The target is a DUF2470 domain-containing protein from a Gammaproteobacteria bacterium.

Target sequence: MKKLSEDDKDGIIEHMNSDHPDAVLLYLRHYAKLPLSESGVIVDVEENEIKVKATIRNKNSGELKNAMVVIPLIRRVETIKEAEHVMVEMFLAAKKALEV

Starting nanobody, numbered sequentially along the chain: QVQLQESGGGSVQAGGSLRLSCVASGSIKRIILTDWYRQAPGKQRELVAGIASSRQTNYGDFVKGRFTISRDNAKNTVYLQMDSLKPEDTAVYYCAAFVRSRSAPRPYYWGHGTQVTVSS

Predicted complex (target, then binder):
């Protein structure tokens, strides 16, 4: 049974952060329910979740803070192709839900 | 493990400039984020700027375009260019790195800090 190697995870992280920071932000706003997120960086990927270092504005104080946020994937993935498919599906669903 | 060495701090008059450097060494392959934090006497440590391995950047609100974070991958160095410095910027500045690691009890590493003092 195939699983994500550490090199696979490195590649997914670099690709998403480099080419799709907009998707990462939408994951925070939609799936993590953090509408005041201003940015995020994927710092880890596992077969069933991603971990994101988010920068979030506090509504009351107006201060920015960093938080470590775990976002479950909508399905378990065991290959790079599965991870790519799921992340695209999640991005499109988040775009639709947030009307962007 | 990862070691972070800050440099470039010092004293400067208001309106002046400084460039801080953070050199990373050790097991640096999986550093995903490098951040600059600062702490003034009697205040909580606060985010100044961060840069990802992807070069995505973020800044604290008080920066207001005065500081620029950048990285040089060939030198394993992250820079903080600080322009238009104000007395309020006086603080110890810390470099911090987030490392993707399964076995580390804490994935975040800190430098020792470098003092920045801005005179009026």
């Amino acid at each position: 049974m195939k699983k994500l190697s550490e090199d696979d995870k490195d590649g997914i992280i670099e690709h998403m952060n480099s080419d799709h920071p907009d998707a990462v932000l939408l994951y925070l706003r939609h799936y993590a329910k953090l509408p005041l997120s201003e940015s995020g960086v994927i710092v880890d990927v596992e077969e069933n979740e991603i971990k994101v270092k988010a920068t979030i504005r506090n509504k009351n104080s107006g201060e920015l803070k960093n938080a470590m946020v775990v976002i479950p994937l909508i399905r378990r993935v065991e290959t790079i192709k599965e991870a790519e498919h799921v992340m695209v599906e999640m991005f499109l669903a988040a775009k639709k839900a947030l009307e962007v | 493990q990862v070691q972070l060495q800050e440099s470039g701090g010092g004293s400067v008059q208001a309106g002046g400039s400084l460039r801080l450097s953070c050199v990373a060494s050790g097991s640096i392959k999986r550093i995903i984020l490098t951040d600059w934090y600062r702490q003034a006497p009697g205040k909580q440590r606060e985010l100044v700027a961060g840069i990802a391995s992807s070069r995505q950047t973020n800044y604290g609100d008080f920066v207001k375009g005065r500081f620029t974070i950048s990285r040089d991958n060939a030198k394993n160095t992250v820079y903080l260019q600080m322009d238009s410095l104000k007395p309020e910027d006086t603080a110890v500045y810390y470099c911090a790195a987030f490392v993707r690691s399964r076995s580390a009890p804490r994935p975040y590493y800190w430098g020792h800090g470098t003092q920045v003092t801005v005179s009026s």

All structures here are computed, and every effect on binding is a prediction drawn from them rather than a measurement.

Is R100→D an upgrade over the starting nanobody for binding? No, it is predicted to be a large downgrade. In the binder's CDR3 loop, R100 forms salt bridges with the target's E6 and D10, hydrogen-bonds to the E6 backbone, and lies against K9, I13 and D44. Aspartate puts a negative charge beside E6 and D10, probably turning attraction into repulsion. The binder shifts, and its R30 loses salt bridges too. The starting design remains the parent sequence, which is replaced only when a round improves on it.

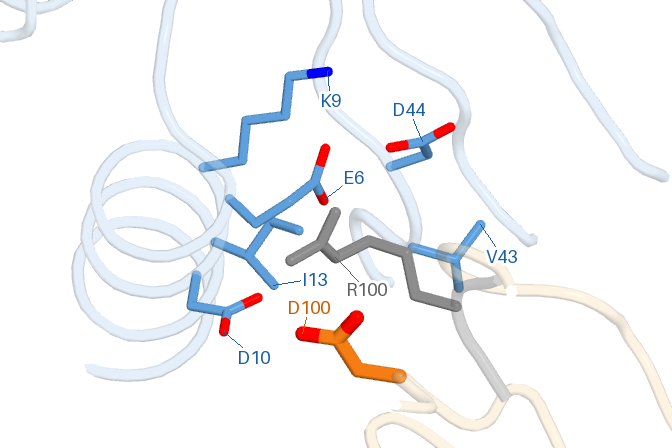
R100→D near target E6, K9, D10 and D44, with the old side chain gray, the new one orange and target residues blue. Here and below, any dashes link polar atoms that lie close in one sampled model; the discussion ignores those that don't recur across predictions.

What is the expected affinity change for the variant with I32→S, D35→E and Y108→D? A decrease. In CDR1, I32 rests against the target's I13 and V43, which the smaller, polar serine only grazes. E35 preserves the salt bridge to target K53, but D108 in CDR3 loses the tyrosine's hydrogen bond to that lysine. Reduced nonpolar contact may contribute, though the substitutions cannot be judged separately.

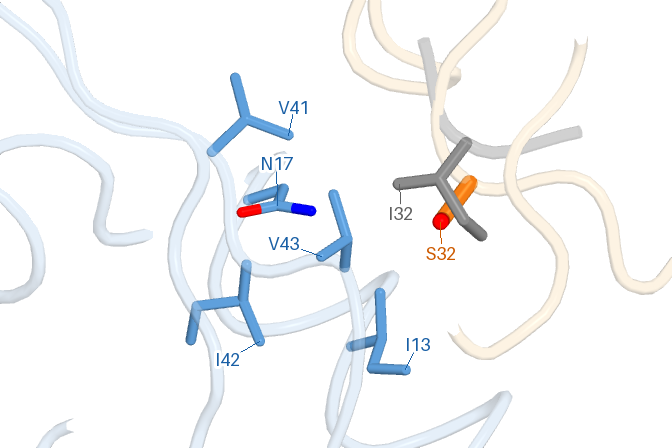
I32→S beside target I13, V41, I42 and V43.

Could L33→I, S53→D and F98→Q together strengthen binding? No, they are predicted to weaken it greatly. In the parent sequence, L33 contacts the target's V43 and K53, F98 covers V43 and M68, and the binder's S53 skims target E14. The variant cannot be placed reliably on the target, so a disturbed hydrophobic patch or repulsion from E14 is only a guess at the cause.

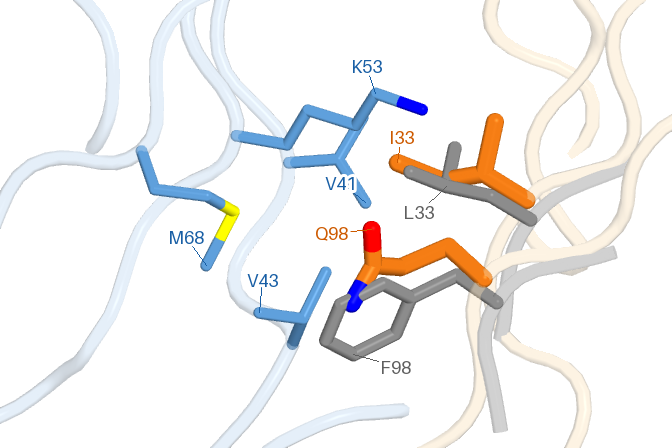
L33→I and F98→Q with target V41, V43, K53 and M68.

Is the combination of K29→R, Q56→H and R102→G an upgrade over the parent sequence? No, modeled binding is worse. Although R29 is still positive, it does not keep the salt bridge to target D7. H56 in CDR2 gives up a hydrogen bond to the backbone of target G40, and G102 removes a salt bridge to target E6. Any of these polar losses could be responsible.

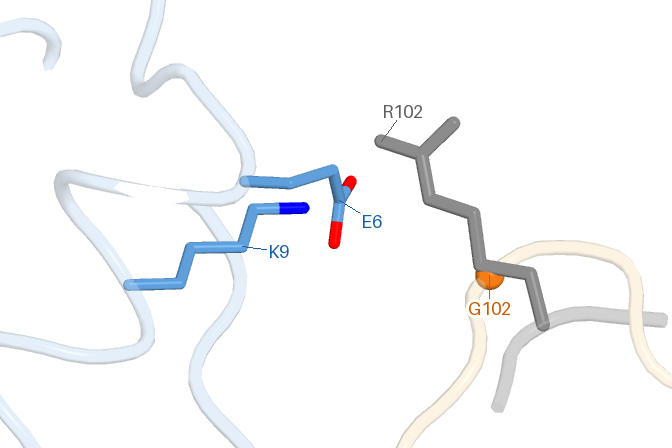
R102→G near target E6 and K9.

What is the expected affinity change for F98→Y? An increase, and Y98 joins the parent sequence. This CDR3 residue sits against the target's V43 and M68 both before and after the substitution. Tyrosine keeps an aromatic ring suited to those nonpolar side chains and adds a hydroxyl, which may suit the polar edge of the patch. The unchanged contacts do not themselves explain the gain.

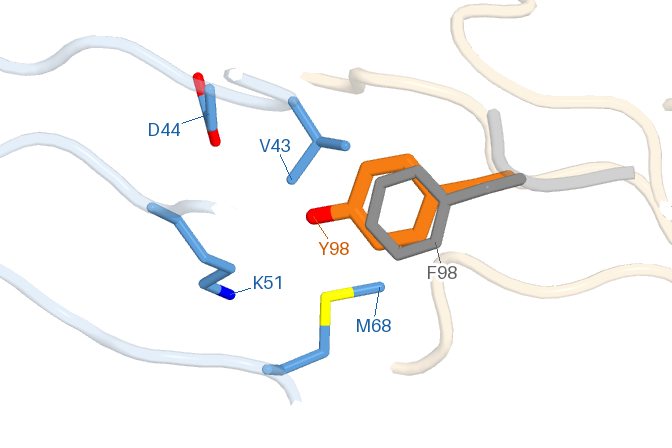
F98→Y among target V43, D44, K51 and M68.

Could Y108→E tighten the binder's hold on the target? No, it is predicted to loosen it. In the new parent sequence, Y108 only brushes the target's K53 and M68, whereas glutamate forms a salt bridge with K53. The binder's Y37 and N58 gain hydrogen bonds to target N66 and T55, while its L33 loses contact with target V41 and V43. These mixed changes leave the cause unclear, but they show that a new salt bridge need not improve a design.

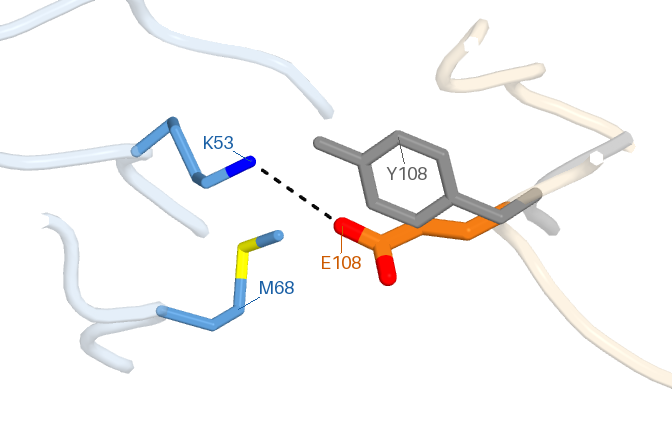
Y108→E beside target K53 and M68.

Is Q56→G a step up for binding? No, the prediction is a large step down. The binder's Q56 hydrogen-bonds to the backbone of target G40, and glycine has no lasting contact. Histidine also lost this bond in an unfavorable round, which suggests that the glutamine helps anchor CDR2. Glycine may also make the loop more flexible.

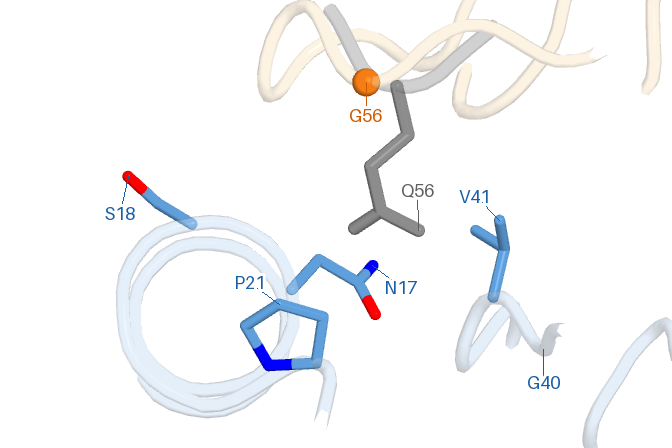
Q56→G near target N17, S18, G40 and V41.

How is affinity expected to change with L33→I, S54→R and R100→K? It falls sharply. In the parent sequence, L33 meets target V41, V43 and K53, the small S54 fits against target N17 and S18, and R100 pairs with target E6 and D10. Arginine may be too bulky at 54, and lysine cannot reproduce all of arginine's hydrogen bonding at 100. With no dependable model of the bound variant, these remain conjectures.

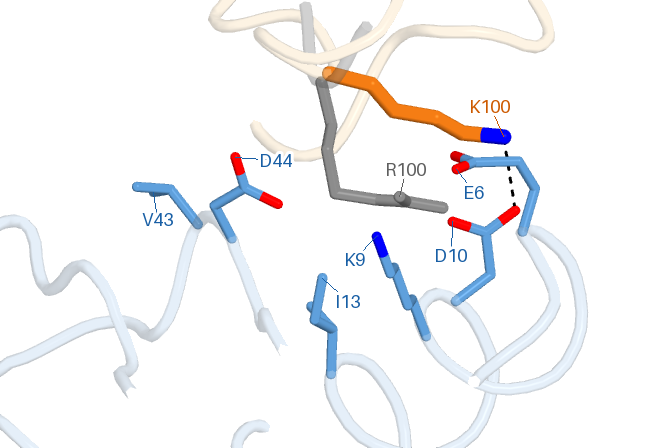
R100→K with target E6, K9, D10 and D44.

Could L33→H, S53→L and Y98→W boost binding? No, they are expected to reduce it greatly. H33 and W98 both lose contact with target V43, with the larger tryptophan now lying against target K53, N66 and M68. The binder's L53 cannot make the hydrogen bond that serine offered to target E14. The whole binder shifts, gaining hydrogen bonds to target N66 but losing salt bridges to D7. A poorer fit around V43 is one plausible cause.

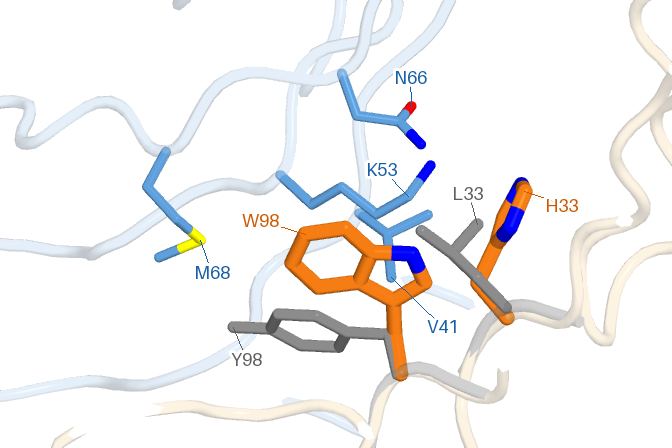
Y98→W and L33→H near target V41, K53, N66 and M68, with the old binder laid onto the new pose.

Are V99→I, A104→G and P107→G an upgrade over the parent sequence? Yes, they are a predicted upgrade, and all are carried forward. None of these CDR3 positions has a stable target contact before or after. Elsewhere, framework residues Y37 and L47 engage target N66, the binder's E46 approaches the similarly charged target E63, and its K29 and R30 lose salt bridges to target D7. The glycines may let the loop settle differently, but the contacts offer no clear explanation and single out no substitution.

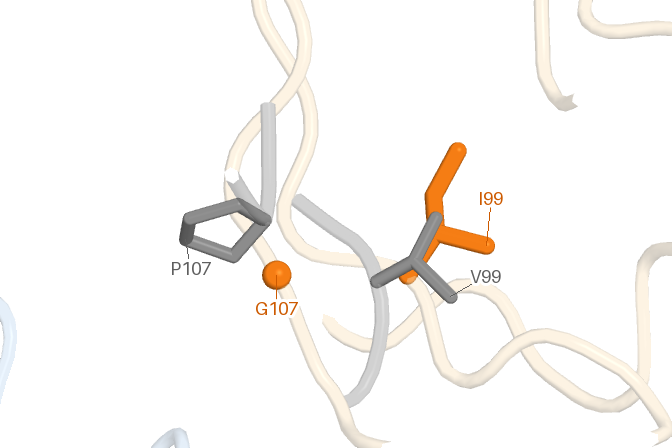
V99→I and P107→G, with no target residue close enough to be drawn.

What affinity change is expected from D35→T, A52→G and Y108→F? A large decrease. Neutral T35 loses the salt bridge to target K53, and G52 lacks the methyl group that rested on target V41. The ring at 108 moves from target M68 to V41, while the binder's S54 and Q56 lose their contacts with target N17. The missing charge pair and a loosened CDR2 could both contribute.

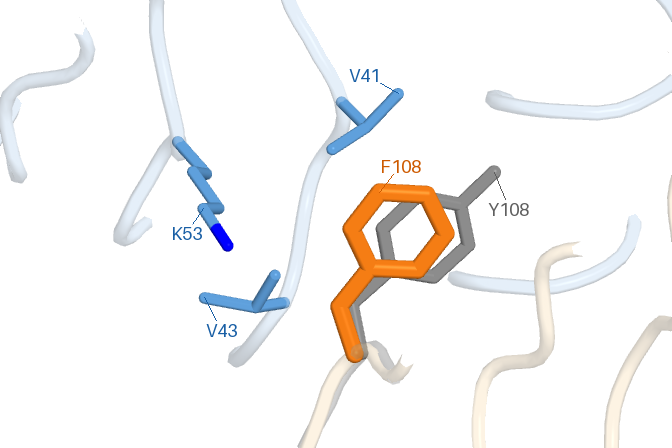
Y108→F near target V41, V43 and K53, with the old binder laid onto the new pose.

Could Y98→L improve binding? No, predicted binding is far weaker. Leucine still reaches target V43 but no longer meets M68. The binder's I32 also loses target V43, and its L33 loses target V41 and K53, although its K29 regains a salt bridge to target D7. Hydrophobicity alone seems insufficient at 98, where a ring of tyrosine's size may span the patch and keep neighboring residues seated.

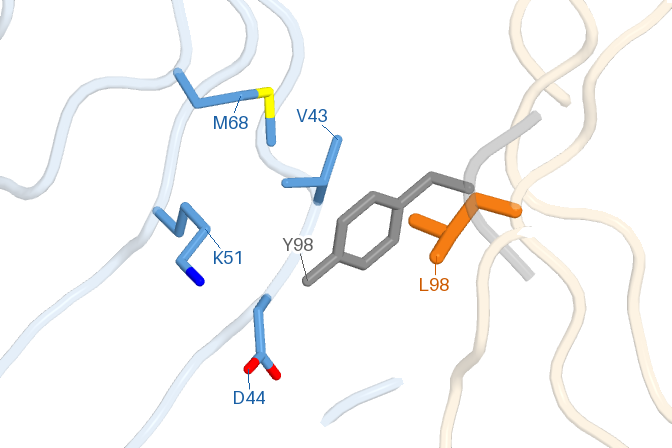
Y98→L among target V43, D44, K51 and M68.

Is L33→V an upgrade for binding? No, it is predicted to be a sideways move, so the parent sequence stays as it is. The shorter valine keeps contact with target K53 but lets go of V41 and V43, and the binder's N58 loses its hydrogen bond to target T55. Leucine's extra reach appears dispensable in this setting.

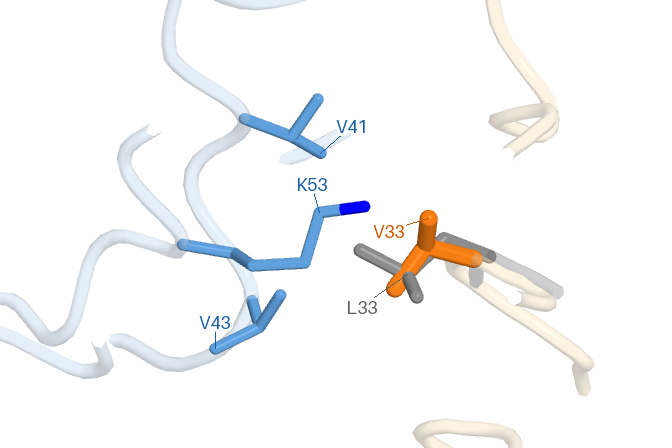
L33→V beside target V41, V43 and K53.

What is the expected affinity change for R102→L? None to speak of, and the substitution is not kept. R102 formed a salt bridge with target E6 in the starting design, but it has no persistent partner in the current parent sequence, and neither does leucine. That probably explains why removing the charge matters so little.

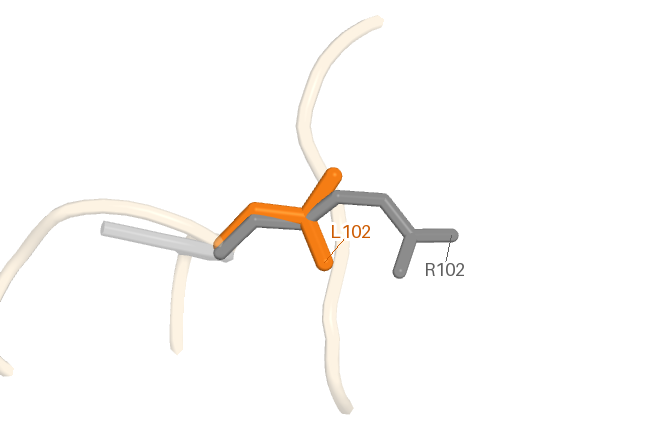
R102→L, with no target residue near enough to be shown.

Could I32→T, L33→D and Y98→D give the binder a firmer grip? No, modeled binding is much weaker. Both aspartates form salt bridges with target K53, while T32 makes only glancing contact where isoleucine rested on target V43. In CDR2, A52 and S54 lose contact with target V41 and N17. Charged groups are costly to pull out of water, and beside this nonpolar patch the new salt bridges probably cannot repay that cost.

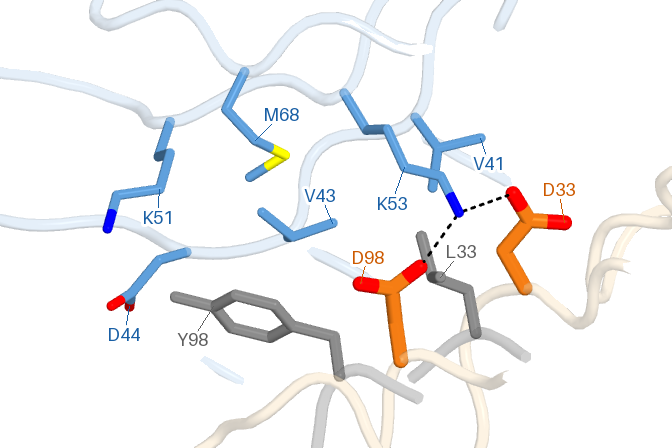
Y98→D and L33→D with target V41, V43, K53 and M68.

Is the variant with L33→V, T57→I and Y108→E an upgrade over the parent sequence? Yes, predicted binding improves, and all three substitutions are kept. V33 again retains only target K53, position 57 has no regular contact with either side chain, and E108 merely skims target M68, where tyrosine had rested. The binder's N58 gains a hydrogen bond to target S39, perhaps helped by its new neighbor. Alone, L33→V was neutral and Y108→E was unfavorable in an earlier parent sequence, but T57→I is never tested separately, so the credit belongs to the combination.

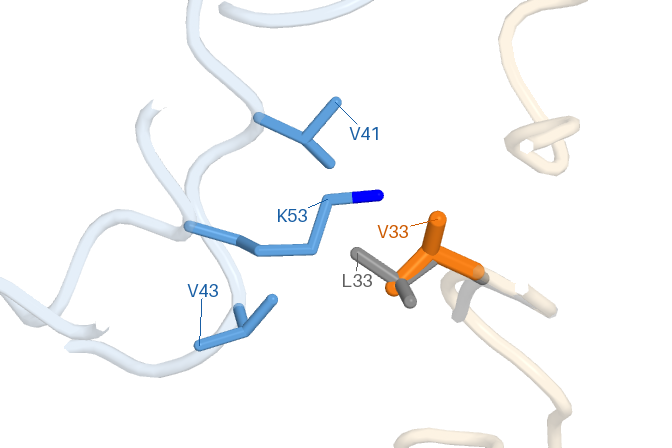
L33→V next to target V41, V43 and K53.

This last variant is the best design overall and is predicted to bind far better than the start, with a confidently modeled interface. It carries L33→V, T57→I, F98→Y, V99→I, A104→G, P107→G and Y108→E.

Final sequence: QVQLQESGGGSVQAGGSLRLSCVASGSIKRIIVTDWYRQAPGKQRELVAGIASSRQINYGDFVKGRFTISRDNAKNTVYLQMDSLKPEDTAVYYCAAYIRSRSGPRGEYWGHGTQVTVSS

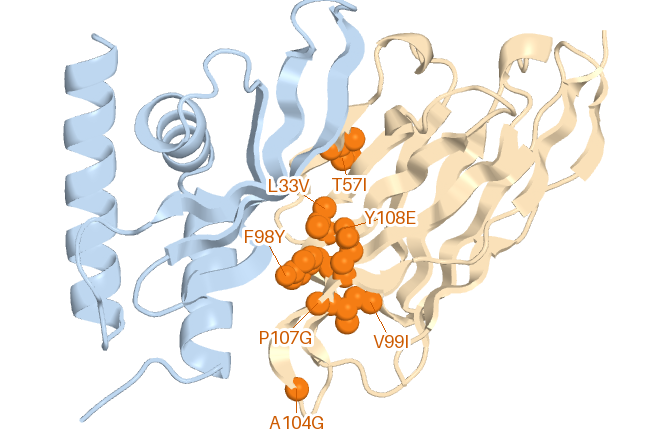
The whole final complex, with the target pale blue, the binder pale orange and side chains that differ from the start as orange spheres.

What, then, does this target want from a binder? The predictions favor arginines facing its acidic helix. In the final model, the binder's R30 pairs with target D10, R100 with D7 and D10, and R106 with E6, D10 and the nearby strand residue D44. Over the target's strands, they favor tyrosine at binder position 98, which covers V43 and M68 and now hydrogen-bonds to K51. Around it sit the binder's nonpolar I32, A52 and valine or leucine at 33, with D35 supplying an acid for target K53.

The favored CDR2 is largely polar. Its S53 hydrogen-bonds to target E14, Q56 to the N17 backbone, and N58 to S39 and T55, while S54 fits against N17 and S18. From the framework, Y37 and L47 meet target N66, and D61 pairs with target R57.

The predictions argue against an acid at binder position 100, glycine at 56 and leucine at 98. Less directly, they discourage trading nonpolar side chains near target V43 for polar or charged ones, even to gain a salt bridge. Loop positions that make no contact remain worth varying, since both favorable combinations include them.